# Designing a minibinder against a Glutamicibacter DUF7341 protein

The target is a DUF7341 domain-containing protein from Glutamicibacter.

Target sequence: MRDLIHQLTRTHYFDGKMQESLLAQIEGAAQPDRAGGASGPTSELKVPVDVGAISIRQNIDWEARDLHYSLNGTDTGTLTSIIQAFETEQRDEWVKHLEGKLWEWANSIRSYLNPVKPPRKINQPCPACGVHLYGAEHEVALVLYCWGEDEAMLPPAEWRAQCRVCPAVWEGDQLGWLSKVLAG

Starting binder: NKKKKKLENFKAILEQLSVYEKGFGIDLDTEPMYKYMKKKSEKNPELEKEFEKEFQKYLEEKKKRKKKKKQ

Here is the predicted structure of the unmutated complex.
């Protein structure tokens, strides 16, 4: 619980670098041209609004204040102070519940700010199980994971093919063999 | 010779991309990968020019594959 509160409310180390608090990161995305805040911006400036970032921030704010009210009888203060107050909770049922919510909030911010592109569909039957399409939506069973963070493409050496129906996975030399088998 | 090694590695990556695109029957948007590799040239104009030359060769071959498949 303490680590998640730290990530949400303070500068922290994650994914090989020091980062701003997650709340600051989502706030910056919600108001993308917000400078360092030294000058008083006018509300009439034509600024594109990131509806997704605003929605995530508002949902976290509403849920955090609702929980704080349930625990302490108040919902006033900054969102940062509301979330930091959860660190003092010691009742086991509440600690477990708060940890789950804190994780959900951190994950929703990170997933929004660092989307990973969906895997590429390999429109051929899986050579291990023979399944091509599955489920009610006729989804393709064989997929290629070739995307990384910030919509960057991974180097081909780091790519992975996987069947969504059976446990078959192909990486490295196995991926080369898969491409050869599927070519014919 | 560091520059030669970087160029040969880039050429190998492009060849591997072509092999996977043909074998899997997919058309990848490789511009994000190219931007990444161009950044790794560390602002070397000669190396960057060679990267661009090789990437254009790859794109031309990719166009030819697409044309043949439509025929």
């Amino acid at each position: 619980m303490r680590d998640l509160i730290h990530q949400l409310t303070r500068t922290h180390y994650f994914d090989g670098k020091m980062q701003e608090s997650l709340l600051a990161q989502i706030e910056g995305a919600a108001q993308p041209d917000r400078a360092g805040g030294a000058s008083g911006p006018t509300s009439e400036l034509k600024v594109p609004v990131d509806v997704g970032a605003i929605s995530i921030r508002q949902n976290i704010d509403w849920e955090a204040r609702d929980l704080h009210y349930s625990l302490n009888g108040t919902d006033t203060g900054t969102l940062t102070s509301i979330i930091q107050a959860f660190e003092t909770e010691q009742r086991d049922e509440w600690v477990k519940h708060l940890e789950g919510k804190l994780w959900e909030w951190a994950n929703s911010i990170r997933s929004y700010l660092n989307p990973v592109k969906p895997p590429r569909k390999i429109n051929q039957p899986c050579p291990a199980c023979g399944v091509h399409l599955y489920g009610a939506e006729h989804e393709v069973a064989l997929v290629l994971y070739c995307w990384g963070e910030d919509e960057a493409m991974l180097p081909p050496a780091e790519w992975r093919a996987q069947c969504r129906v059976c446990p078959a996975v192909w990486e490295g030399d196995q991926l080369g063999w898969l491409s050869k088998v599927l070519a014919g | 010779n560091k520059k030669k090694k970087k160029l040969e590695n880039f050429k190998a990556i492009l060849e591997q991309l072509s092999v996977y695109e043909k074998g899997f029957g997919i058309d990848l948007d490789t511009e994000p990968m190219y931007k990444y590799m161009k950044k790794k040239s560390e602002k070397n104009p000669e190396l960057e020019k060679e990267f661009e030359k090789e990437f254009q060769k790859y794109l031309e071959e990719k166009k030819k594959r697409k044309k043949k498949k439509k025929q």

Every structure and binding outcome here comes from a computed prediction, not a measurement.

1. What does V19E do in the binder's first helix? It is predicted to strengthen binding. The valine only grazes the target's S179, and the glutamate has no lasting contact, so the benefit may be indirect. Farther along the binder, D29 gains a salt bridge to the target's K117 and P32 settles against W147, while L28 leaves M153. This mutant becomes the baseline.

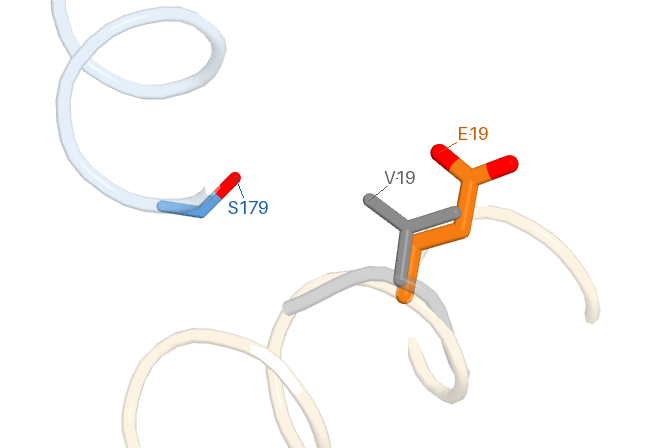
V19E beside the target's S179, with the old side chain in gray, the new one in orange and target residues in blue. The close-ups each come from a single predicted structure, whose polar contacts are dashed; a bond that most other predictions lack is treated as absent in the text.

2. How does a longer acid, D29E, fare in the binder's loop? It is expected to hurt. Both acids pair with the target's K117, but binder P32 loses W147. New contacts, from binder G23 to Q124 and L28 to M153, do not compensate. The extra carbon may shift the loop, so D29 stays.

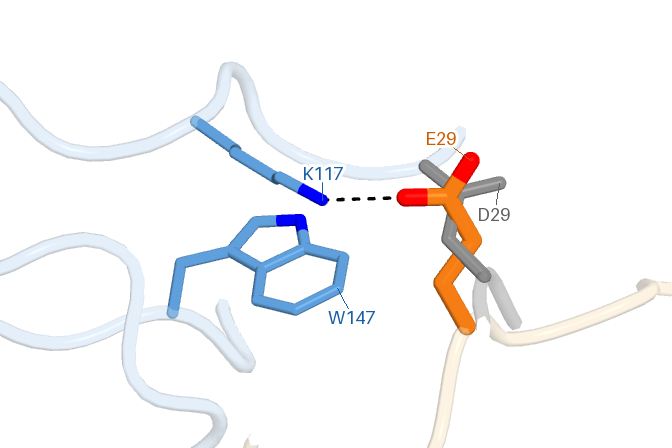
D29E with the target's K117 and W147.

3. What happens with F24W, a larger aromatic in the first helix? Predicted binding weakens sharply. The phenylalanine sits in a mostly hydrophobic pocket formed by the target's I122, L144, L175, L178, S179 and L182. With tryptophan, the binder cannot be placed reliably, plausibly because the double ring is too big for that space.

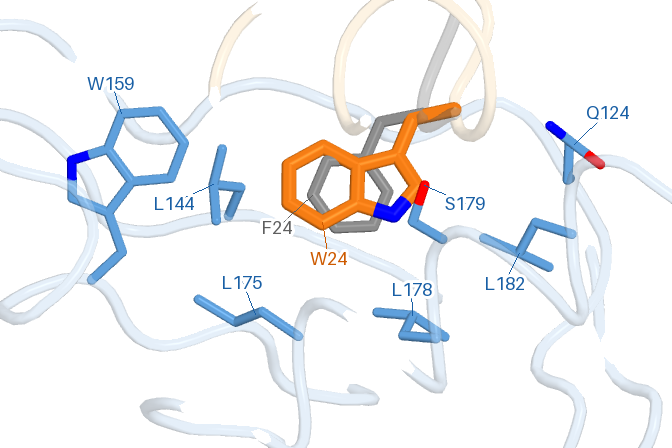
F24W among target residues including L144, L175, L178 and L182.

4. And Y20I, one turn earlier? This change is expected to hurt. The tyrosine spreads across the target's P156, W159, L175, G176 and S179, whereas isoleucine reaches only W159. Binder F24 also loses L175, and D29 its salt bridge. Despite new backbone hydrogen bonds to the target's Q124, a short, branched side chain seems a poor substitute for the broad ring.

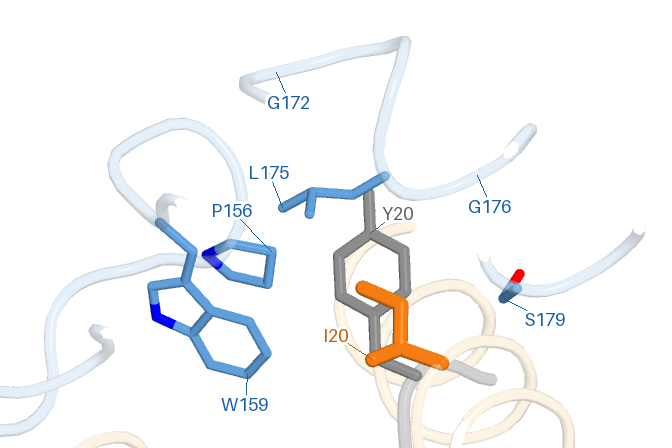
Y20I with target residues including P156, W159, L175 and S179.

5. What comes of L28Y in the loop? It is predicted to weaken binding greatly. The baseline's leucine rests against the target's R120, W147 and W159, while the mutant has no dependable bound pose. A rigid ring with a polar tip may not fit between these large side chains, though that is only an inference.

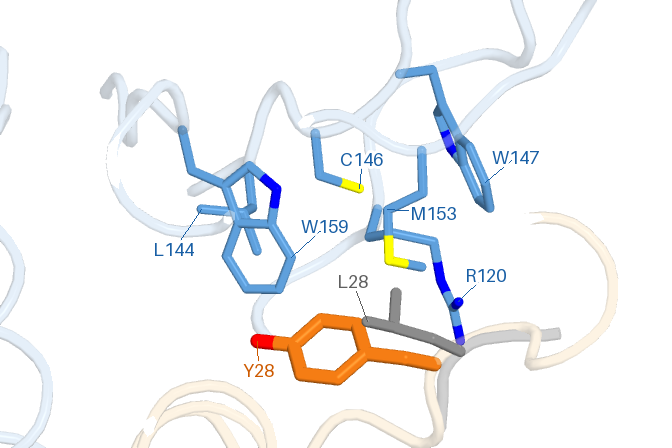
L28Y with target residues including R120, W147 and W159.

6. How does G23I/P32W, with changes in the first and second helices, perform? The pair is expected to hurt badly. Binder G23 lies just within reach of the target's Q124, S179, L182 and A183, and P32 lies against W147 and M153. With both enlarged, no convincing complex emerges. Crowding is plausible at either site, but the two effects cannot be separated.

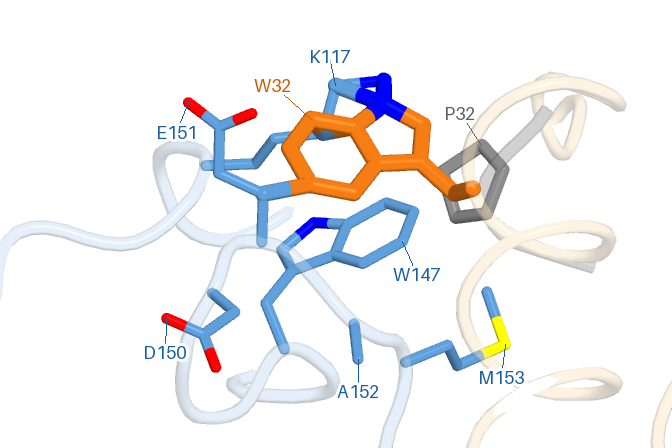
The P32W change of G23I/P32W, with target residues including W147, A152 and M153.

7. What about P32V/M33I, near the start of the second helix? Together they are predicted to strengthen binding. Valine keeps the proline's contacts with the target's W147 and M153, while isoleucine only brushes M153, which the methionine packed against. Binder I26 also picks up the target's R120. Neither change can be credited alone, and both enter the baseline.

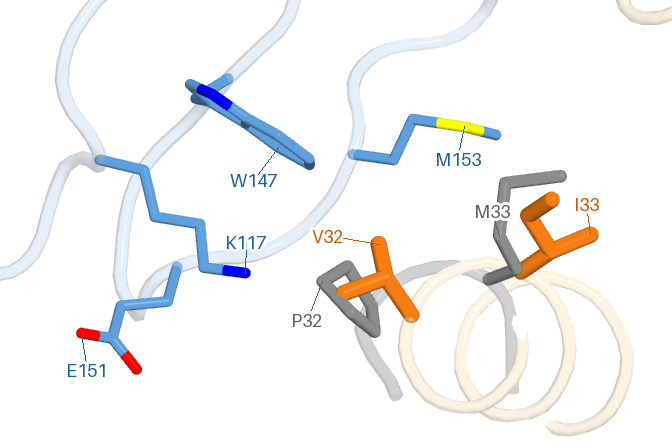
P32V/M33I with the target's K117, W147, E151 and M153.

8. What is the effect of L17F in the first helix? Modelled binding becomes much weaker. Leucine and phenylalanine touch the same target residues, M153, P156 and W159, but binder Y36 loses its hold on M153. The ring may disturb how the two helices sit together, although the contacts alone hardly explain so large a drop.

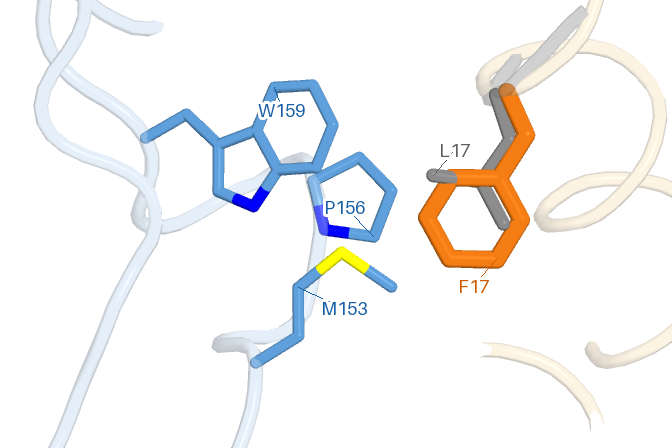
L17F with the target's M153, P156 and W159.

9. Where does trimming position 32 with V32A lead? It is expected to help. Alanine keeps the target's W147, adds A152 and trades packing on M153 for a hydrogen bond between the two backbones. Binder K35 gains a hydrogen bond to the backbone of the target's D150 and a salt bridge to E151. Binder L28 regains M153, though L17 loses P156. The small side chain probably lets the helix approach this target loop more closely. A32 joins the baseline.

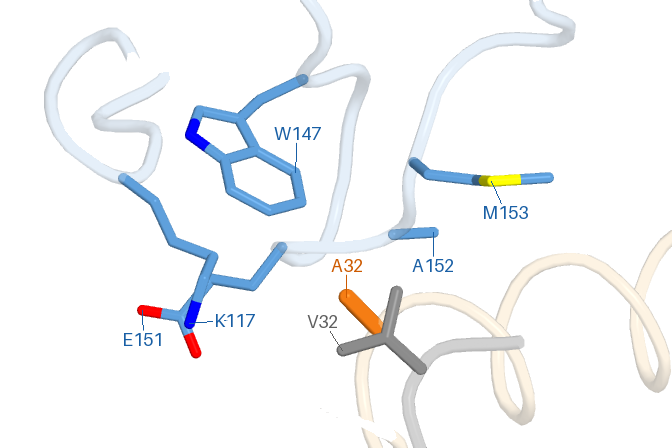
V32A with target residues including W147, E151, A152 and M153.

10. How does the loop respond to L28F? Binding is predicted to weaken substantially. Leucine now touches the target's C146, W147, M153 and W159, and phenylalanine gives up W147 and M153 while reaching L144. Binder A32 loses A152 and its backbone hydrogen bond, and K35 loses its bond to D150. Taken with L28Y, this suggests that the ring itself is the trouble, with or without a hydroxyl.

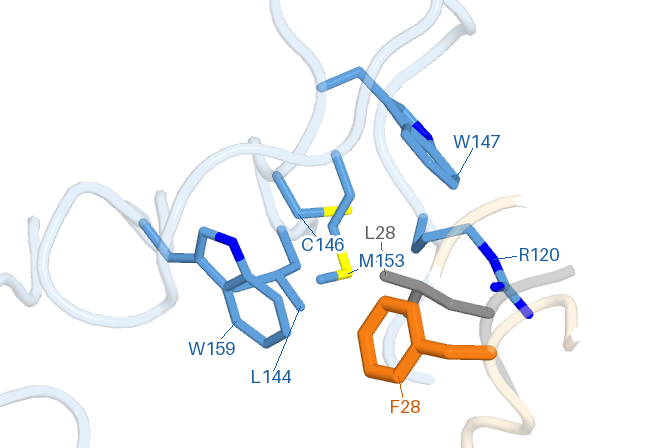
L28F with target residues including L144, C146, W147, M153 and W159.

11. What does Y36V do in the second helix? It is expected to hurt considerably. The tyrosine covers the target's M153 and P155, while valine merely skims M153. Binder L28 loses W147, and A32 loses both A152 and its backbone bond, with small gains along the first helix. The ring may brace the second helix against the target.

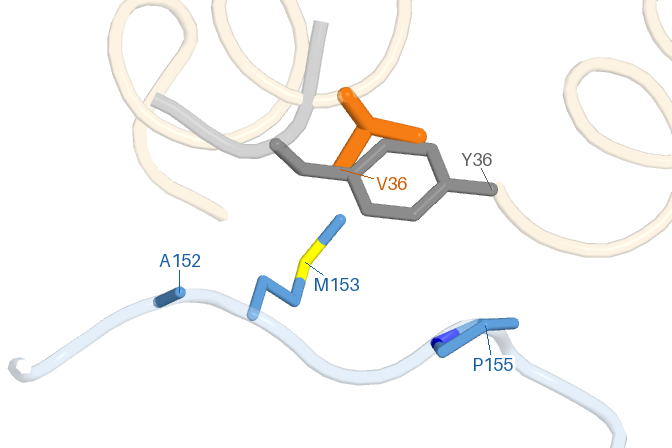
Y36V with the target's A152, M153 and P155.

12. What follows from L14F in the first helix? It is predicted to weaken binding markedly. Neither side chain has a steady contact with the target, yet binder L28 loses M153, A32 loses A152 and its backbone bond, and L17 returns to P156. The added bulk may alter the binder's own packing, with effects that carry through to the interface.

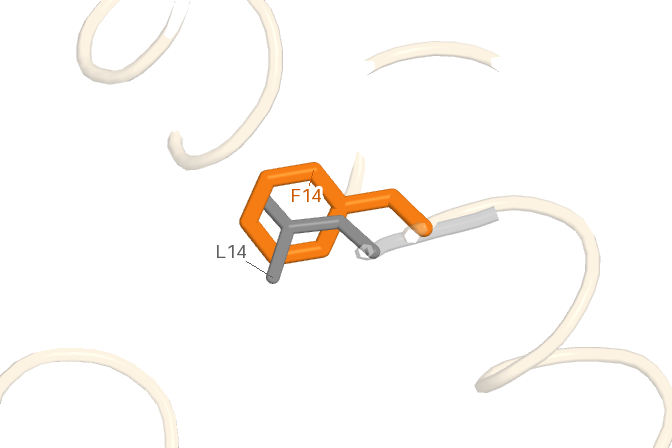
L14F, with no target residue near enough to be drawn.

13. How do D27E/Y36L, in the loop and second helix, work together? They are expected to hurt. Position 27 keeps its hydrogen bond to the target's R120, which uses the binder's backbone. Leucine 36 holds P155 but not M153, and binder L28 and A32 lose the same contacts as with Y36V. That resemblance points toward the missing tyrosine, but D27E may also contribute.

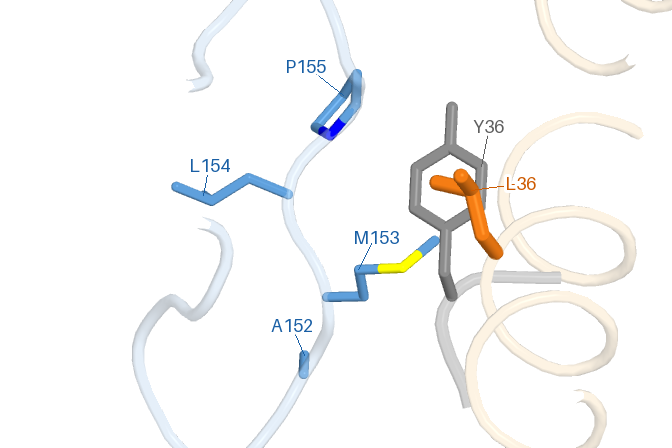
The Y36L change of D27E/Y36L, with the target's A152, M153, L154 and P155.

14. What does E48D bring to the third helix? It is predicted to weaken binding. Neither acid makes a lasting contact with the target, so the interface offers no explanation. Aspartate generally favors helices less than glutamate does, which might matter here.

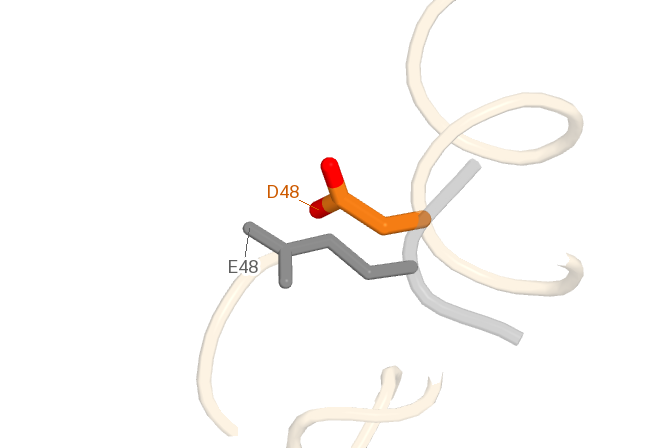
E48D, with no target residue close enough to show.

15. What about a charge reversal, K2E, at the start of the first helix? Predicted binding is essentially unchanged. Neither lysine nor glutamate engages the target, and the charge at this position appears to matter little. The baseline keeps K2.

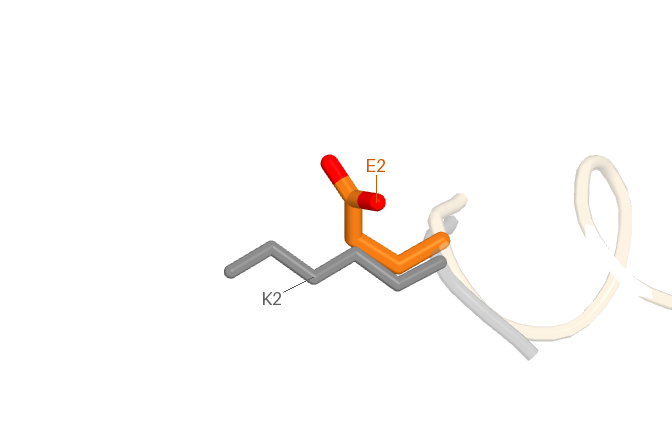
K2E, with no target residue within drawing range.

16. How does F24L, an aliphatic side chain in the first helix, compare? Binding is expected to stay about the same. Leucine retains the target's I122, L144, L178 and S179 but no longer reaches L175 or L182. The pocket seems to tolerate a somewhat smaller hydrophobic group much better than the larger tryptophan. The baseline keeps F24.

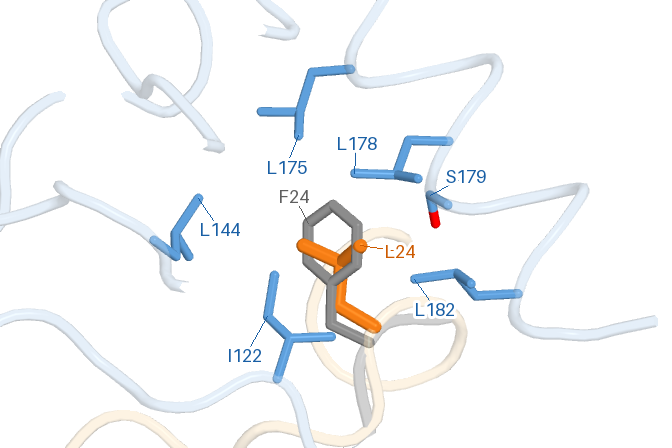
F24L with the target's I122, L144, L175, L178, S179 and L182.

The best design overall is mutant 9, which carries V19E/P32A/M33I relative to the start. It is predicted to bind far better than the starting design, and its modelled interface is a confident one.

Final binder: NKKKKKLENFKAILEQLSEYEKGFGIDLDTEAIYKYMKKKSEKNPELEKEFEKEFQKYLEEKKKRKKKKKQ

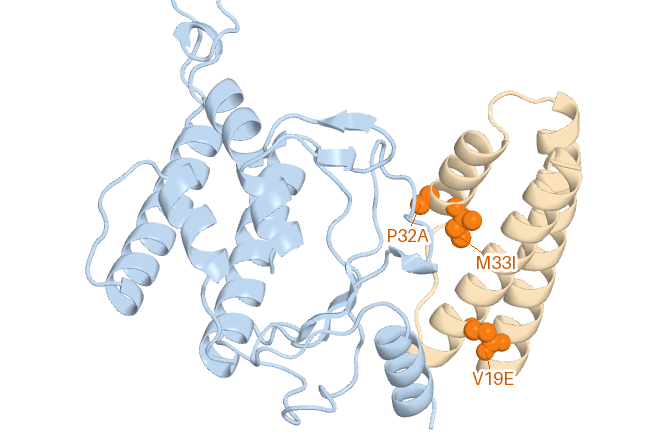
The final complex, with the target in pale blue, the binder in pale orange and the side chains that differ from the start as orange spheres.

So what does this target want from a binder? The predictions favor hydrophobic side chains of closely matched size. In the binder's first helix, that means a broad tyrosine at 20 over the target's P156 and W159, phenylalanine or leucine at 24 in the pocket around L144 and L178, and leucine at 17 against M153 and W159. In the binder's loop, they favor leucine at 28 between the target's W147 and W159, and aspartate at 29 to pair with K117, while the backbone at 27 bonds to R120.

In the second helix, the predictions favor a small alanine at 32, whose backbone can bond to the target's M153, and tyrosine at 36 over M153 and P155. Binder K35 and K39 add polar contacts with the target's loop from E149 to E151. Glutamate at 19 is preferred to valine despite having no steady contact of its own.

The predictions argue against tryptophan at 24, the aromatic rings tried at 14, 17 and 28, enlarging 23 and 32 together, and shrinking the tyrosines at 20 or 36. Even conservative changes of acid length at 29 and 48 are expected to hurt, and positions 14 and 48 show that a residue can affect predicted binding without touching the target.